Interviewer: A tyrosine on a loop, beside a helical surface carrying several lysines, marks this site on ComE operon protein 1.

The target sequence is: MPGSDPSEDLSSSPEESPKININTATKEDLLTLKGINISLAKKIIAYRESEGPFEKIEDLMNVYGIDERIFNRIKDDICV

The starting 67-residue minibinder is: QNELEYGVSDEAFIEGYKIVMDYKKRYNIKGLNSAARAAIRREVYRLLREILGDAEEAIEDLLAILA

Folding the sequences together gives this model.
């Protein structure tokens, strides 16, 4: 087996610009995302409470009002 | 910016969302004529008012999902 482990998963602890976890984010967190207003932020939360947690960041586009254009602007700033 | 965000609690908004989604799944909205769509929208509006009160922006936001 190739035991190549070139990068220890050593979190440097200081995450200075962490991505926003869309499963745990507050409305305030979501509002920091470009293109996300109050309406979308509340619908994101309602979706995850009603349909279950997001499995992938692309699942954000299941939320009414979030299209590819909005998703592409924020995909580098979010995680699951 | 709105401090109370539509003047409703998050719990009330989530409840309204579930109602809208239930109607959207129950009815084939795209297959209905305009009069039938309007009737469903009016009924859902009435239900949302019971839950969300005077939060008209939140109500309209949720009604848009039916469209």
């Amino acid at each position: 087996m190739p035991g190549s482990d070139p990068s220890e998963d050593l979190s440097s602890s200081p995450e200075e610009s962490p991505k926003i976890n869309i499963n745990t984010a507050t409305k305030e967190d979501l509002l920091t995302l470009k293109g996300i207003n109050i309406s979308l932020a509340k619908k994101i939360i309602a979706y995850r409470e009603s349909e279950g947690p997001f499995e992938k960041i692309e699942d954000l586009m299941n939320v009414y009002g979030i299209d590819e254009r909005i998703f592409n602007r924020i995909k580098d700033d979010i995680c699951v | 910016q709105n401090e109370l965000e539509y003047g409703v609690s998050d719990e009330a908004f989530i409840e309204g969302y579930k109602i809208v989604m239930d109607y959207k799944k129950r009815y084939n909205i795209k297959g209905l004529n305009s009069a039938a769509r309007a009737a469903i929208r009016r009924e859902v509006y009435r239900l949302l008012r019971e839950i969300l009160g005077d939060a008209e922006e939140a109500i309209e936001d949720l009604l848009a999902i039916l469209a």

How do they meet?

Designer: Every structure and binding effect here is computed rather than measured. On binder helix 1, F13, I14 and Y17 surround target A46, while D10 pairs with target K27 and K42. From helix 3, D61 reaches target S39 and K43, and A64 and I65 meet that tyrosine, target Y64.

Interviewer: How does affinity change with E to Q at position 5, D to N at 10, F to L at 13 and A to V at 64?

Designer: It probably falls sharply, and no reliable complex emerges. Losing D10's charge or F13's ring could be responsible, but neither mutation is isolated.

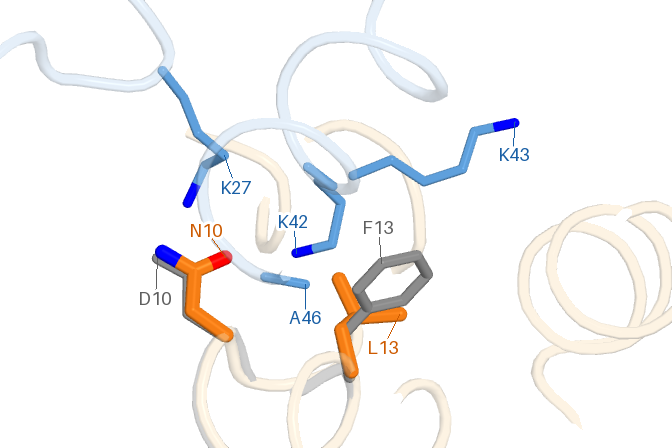
Mutations F to L at 13 and D to N at 10 are overlaid on the parent pose, with old side chains gray, new ones orange and target K27, K42, K43 and A46 blue. Each close-up shows one of several predicted models, with close polar atoms joined by dashes; the discussion ignores those that don't recur across predictions.

Interviewer: Does Y to F at position 17 improve or worsen binding?

Designer: It improves predicted binding, so this becomes the parent sequence. The ring still rests against target A46, Y47 and S50, while binder M21, D61 and A64 gain packing. Perhaps shedding the hydroxyl lets the helices settle more snugly.

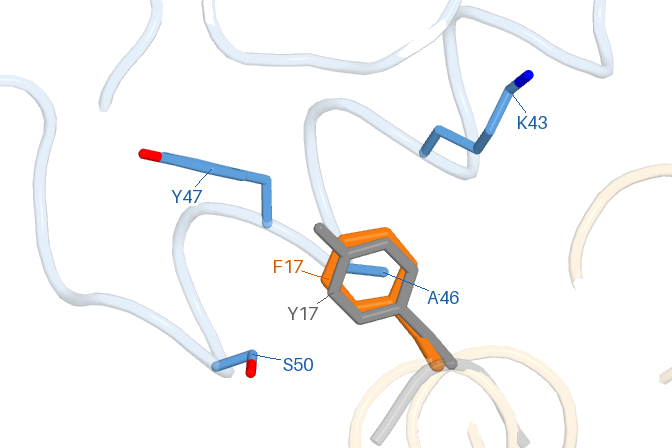
Y to F at 17 is shown with target K43, A46, Y47 and S50.

Interviewer: With D to E at position 61, binding stays about equal. True or false?

Designer: True, as modelled, and the parent stays. The longer acid keeps the hydrogen bond to target S39 but loses the salt bridge and packing with K43, and binder Y6 loses contacts too. Retaining the negative charge may be enough.

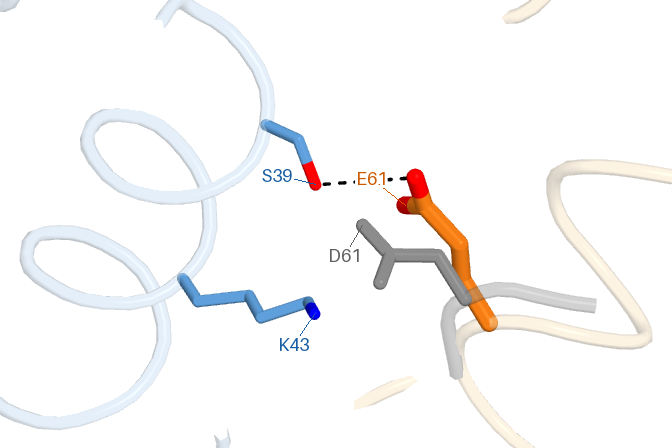
D to E at 61 appears beside target S39 and K43.

Interviewer: Would a variant with N to R at position 2, Y to D at 6, D to T at 61 and A to K at 64 be preferred?

Designer: No, the parent is predicted to bind far better, and the variant's placement is uncertain. It gives up a ring against target S39 and K42 and an acid beside K43, either of which could matter.

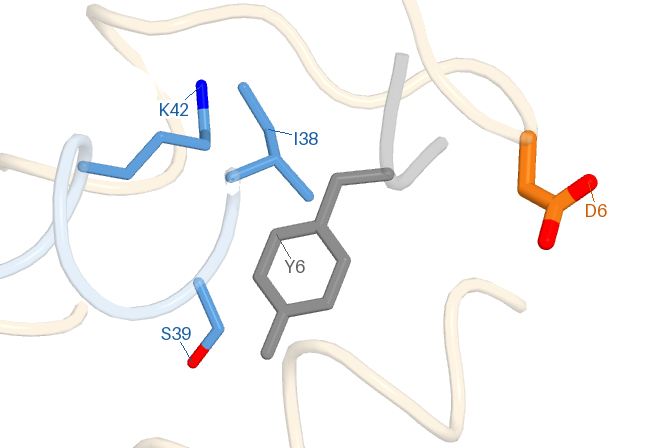
Y to D at 6 is overlaid on the parent pose near target I38, S39 and K42.

Interviewer: What happens to affinity with S to N at position 9, F to L at 13, I to T at 14 and F to W at 17?

Designer: It probably drops steeply, with no dependable binding mode. The hydrophobic side chains around target A46 all change shape together, which may spoil their fit.

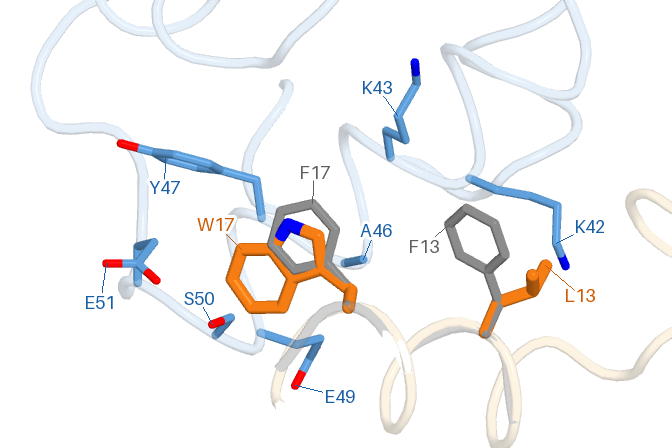
F to W at 17 and F to L at 13 are overlaid on the parent pose around target K42, A46 and Y47.

Interviewer: Does F to P at position 13 help or hurt?

Designer: It hurts predicted binding badly, leaving no trustworthy complex. Proline removes the ring lying against target K42, K43 and A46, and may also distort helix 1.

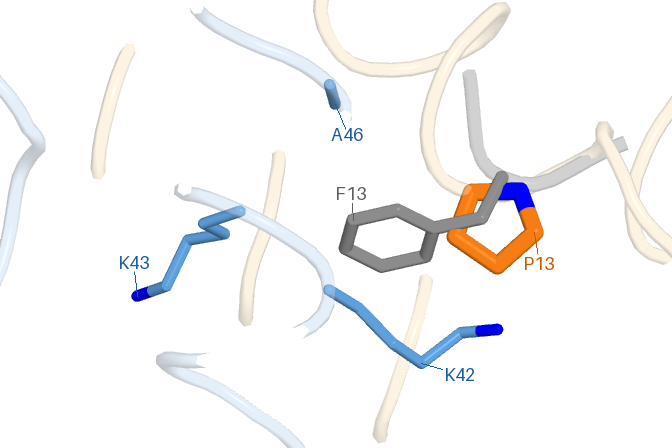
F to P at 13 is overlaid on the parent pose beside target K42, K43 and A46.

Interviewer: Suppose I claim that K to R at both positions 18 and 24 leaves binding unchanged.

Designer: False; the variant is expected to bind worse. R18 touches target S50 as lysine does, and position 24 still has no lasting contact. Binder M21 and D61 lose packing against target E51 and K43, though the local contacts don't explain why.

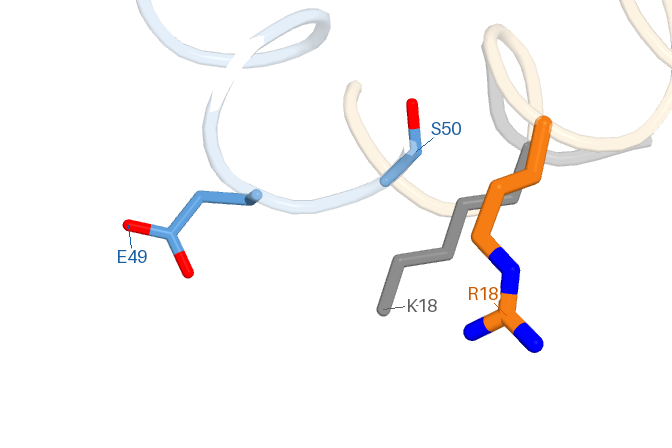
K to R at 18 is shown with target E49 and S50.

Interviewer: Would you favor S to D at position 9, K to Y at 18, A to L at 64 and I to Y at 65?

Designer: No, its computed binding is much weaker, and it finds no convincing position. Larger residues at 64 and 65 might crowd target Y64, though the other mutations could contribute.

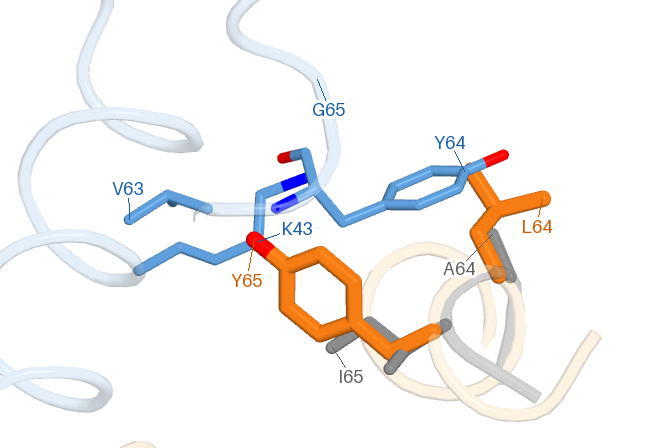
I to Y at 65 and A to L at 64 are overlaid on the parent pose near target K43 and Y64.

Interviewer: How do F to S at position 13 and A to W at 64 affect affinity?

Designer: They probably lower it greatly, and the docking is unresolved. Serine cannot cover the surface that F13 does, and tryptophan may be too bulky beside target Y64.

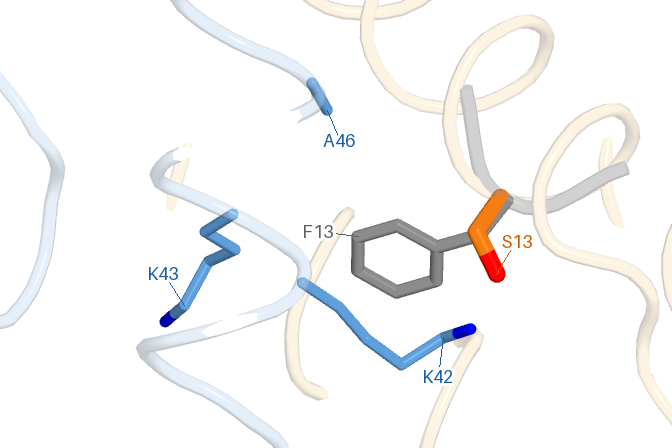
F to S at 13 is overlaid on the parent pose against target K42, K43 and A46.

Interviewer: Is binding better or worse with E to P at position 5, D to E at 10, M to S at 21 and A to Y at 64?

Designer: Far worse in the prediction, with no reliable arrangement. In the parent, E5 and D10 both pair with target K27. Removing one acid and lengthening the other may disrupt that, while the remaining mutations alter residues touching target E51 and Y64.

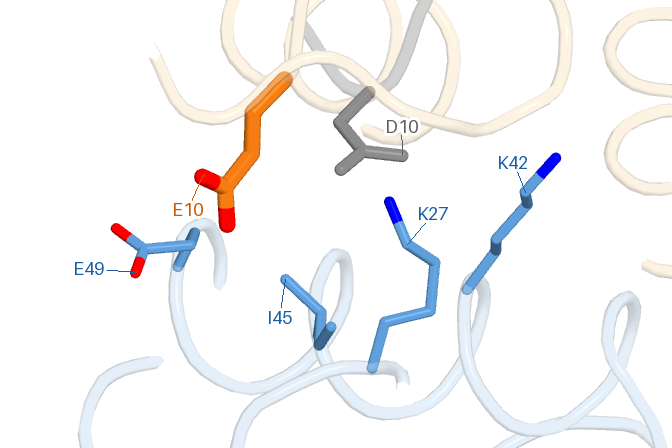
D to E at 10 appears with target K27 and K42.

Interviewer: True or false: N to P at position 2, E to D at 5, G to A at 16 and K to R at 18 leave binding about equal?

Designer: False; this variant is predicted to bind better and becomes the parent sequence. Position 5 trades target K27 and I38 for K42, and R18 adds a hydrogen bond to the backbone of target E49, although binder M21 and D61 lose packing. P2 and A16 make no persistent contact but might stiffen the binder. No single mutation can take the credit.

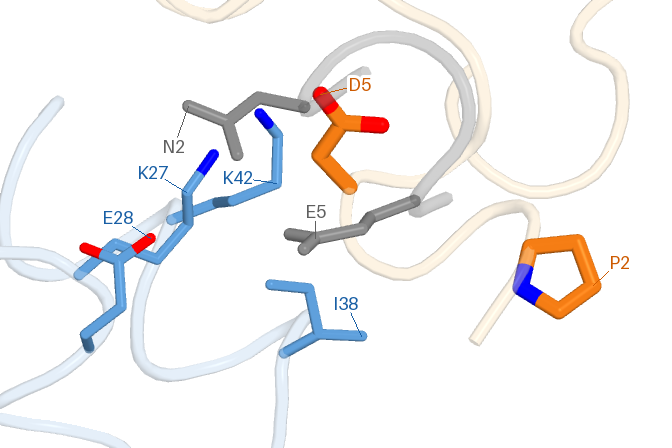
E to D at 5 and N to P at 2 are shown with target K27, I38 and K42.

Interviewer: Would F to W at position 17, M to H at 21, D to S at 61 and A to E at 64 beat that parent?

Designer: No, modelled binding is far poorer, without a credible complex. Tryptophan may overfill F17's place by target A46 and Y47, and serine cannot replace D61's charge.

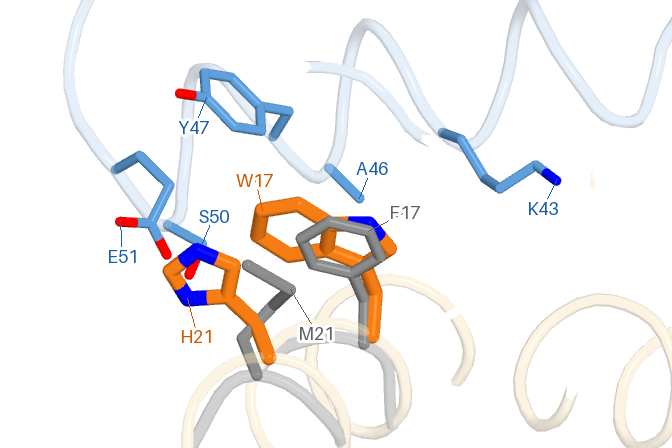
F to W at 17 and M to H at 21 are overlaid on the parent pose near target A46, Y47 and E51.

Interviewer: What do F to Y at position 13 and A to P at 64 do to affinity?

Designer: They probably raise it greatly, and both carry forward. Y13 keeps target K42 and A46 but leaves K43, which gains contacts from binder D61 and I65. P64 rests against target Y64 without alanine's backbone hydrogen bond. Binder D5 gains a salt bridge to target K42, while binder Y6 leaves target S39. The interface seems to reseat, through either mutation or both.

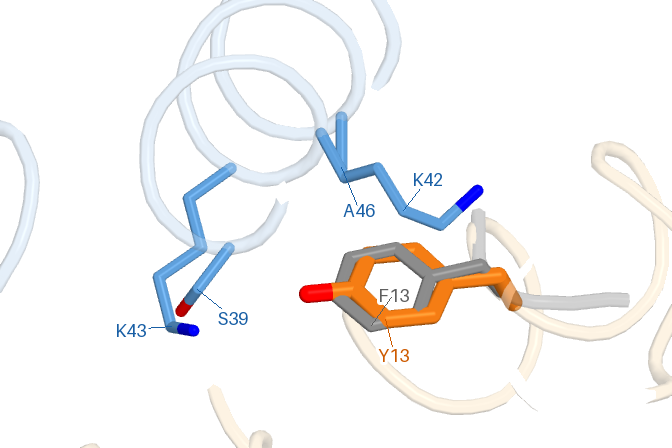
F to Y at 13 is shown among target S39, K42, K43 and A46.

Interviewer: Does R to K at position 18 improve or worsen binding?

Designer: Neither; the prediction looks neutral, so R18 stays. Lysine still touches target S50 but loses the bond to the E49 backbone, suggesting that bond adds little.

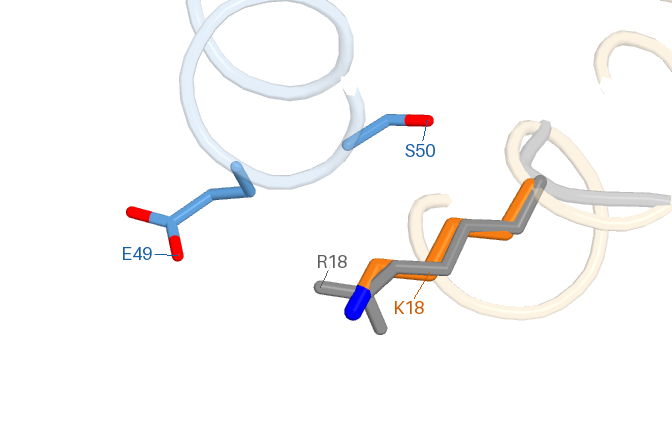
R to K at 18 appears beside target E49 and S50.

Interviewer: A variant with P to I at position 64 and I to R at 65 matches the parent. True?

Designer: False; expected binding is much worse, with no clear docking. Both parent residues lie against target Y64, and I65 also touches target K43, whose charge might repel arginine.

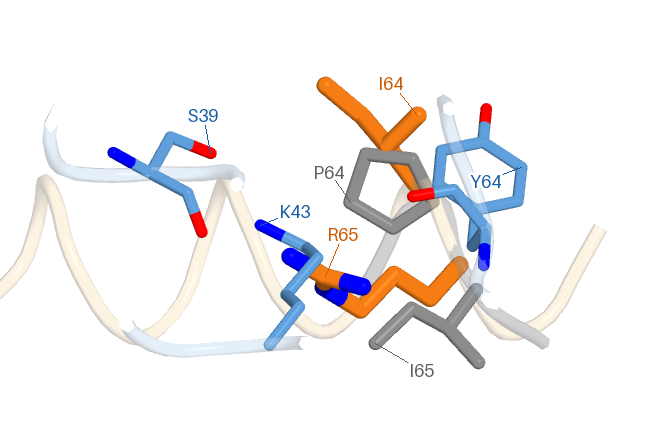
I to R at 65 and P to I at 64 are overlaid on the parent pose near target K43 and Y64.

Interviewer: Would D to E at position 5, R to K at 18, K to R at 25 and P to A at 64 be preferable?

Designer: No, the parent's predicted binding is far stronger. E5 keeps the salt bridge to target K27 but loses I38 and K42. A64 swaps packing on target Y64 for a backbone hydrogen bond. Since R25 still pairs with target E51 and the mutation at 18 is neutral alone, positions 5 and 64 are the likelier causes.

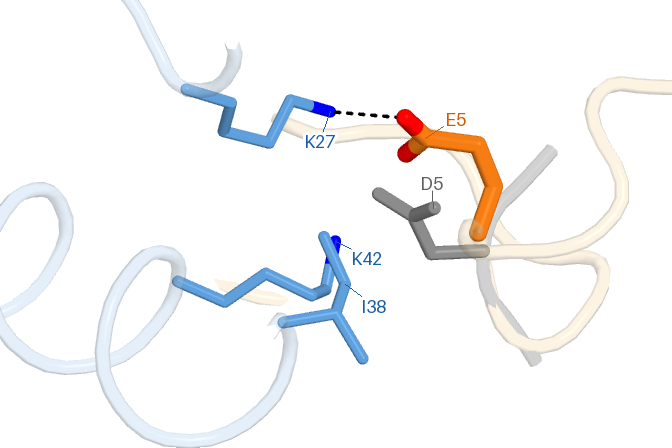
D to E at 5 is shown with target K27, I38 and K42.

Interviewer: How does affinity respond to Y to V at position 13 and D to N at 61?

Designer: It probably plummets, and the binder has no assured placement. Valine lacks the ring that covers target K42 and A46, and asparagine lacks the charge that pairs with K43.

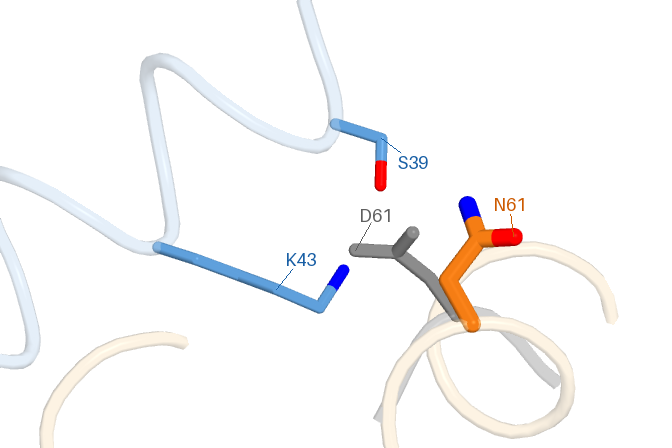
D to N at 61 is overlaid on the parent pose beside target S39 and K43.

Interviewer: Does D to Q at position 61 strengthen or weaken binding?

Designer: It greatly weakens computed binding. Glutamine hydrogen-bonds to target S39 and K43 but forms no salt bridge. Glutamate also loses that bridge yet is tolerated in an earlier parent, so the negative charge itself may be what counts.

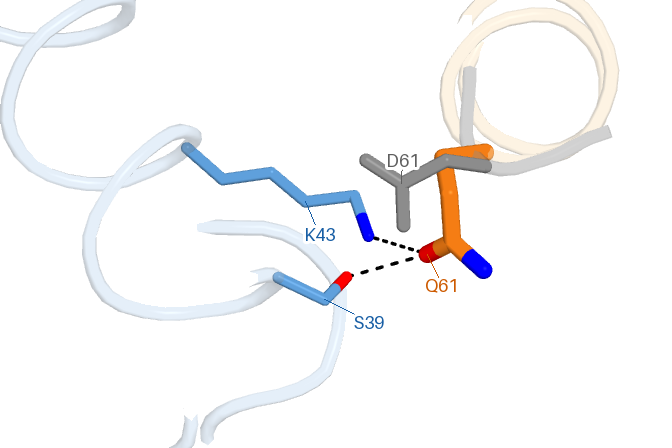
D to Q at 61 appears with target S39 and K43.

Interviewer: Which design is best overall?

Designer: The one carrying P2, D5, Y13, A16, F17, R18 and P64, which is predicted to bind far better than the start.

Its sequence is: QPELDYGVSDEAYIEAFRIVMDYKKRYNIKGLNSAARAAIRREVYRLLREILGDAEEAIEDLLPILA

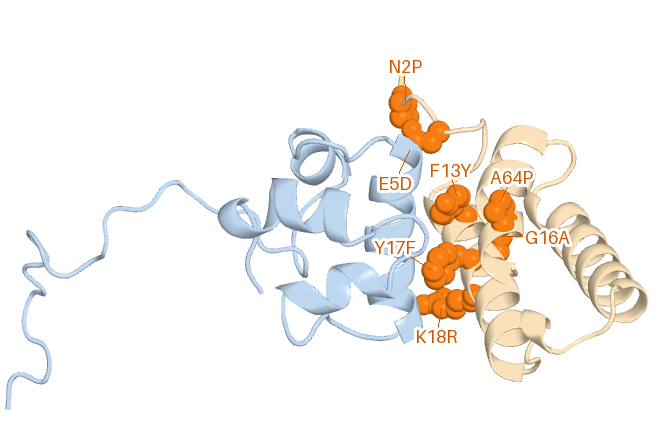
The whole final complex shows the target in pale blue, the binder in pale orange and side chains differing from the start as orange spheres.

Interviewer: So what does this target want?

Designer: The predictions favor a hydrophobic center, with binder Y13, I14 and F17 around target A46. They favor acids facing the target's lysines: D5 and D10 toward K27 and K42, and D61 toward K43. Binder P64 and I65 cover target Y64, binder M21 and K25 meet target E51, and position 18 accepts lysine or arginine.

The clearest things to avoid are proline at 13 and a neutral amide at 61. Variants with other nonaromatic residues at 13, tryptophan at 17, or bulky or charged replacements at 64 and 65 also fare poorly, though always alongside other mutations.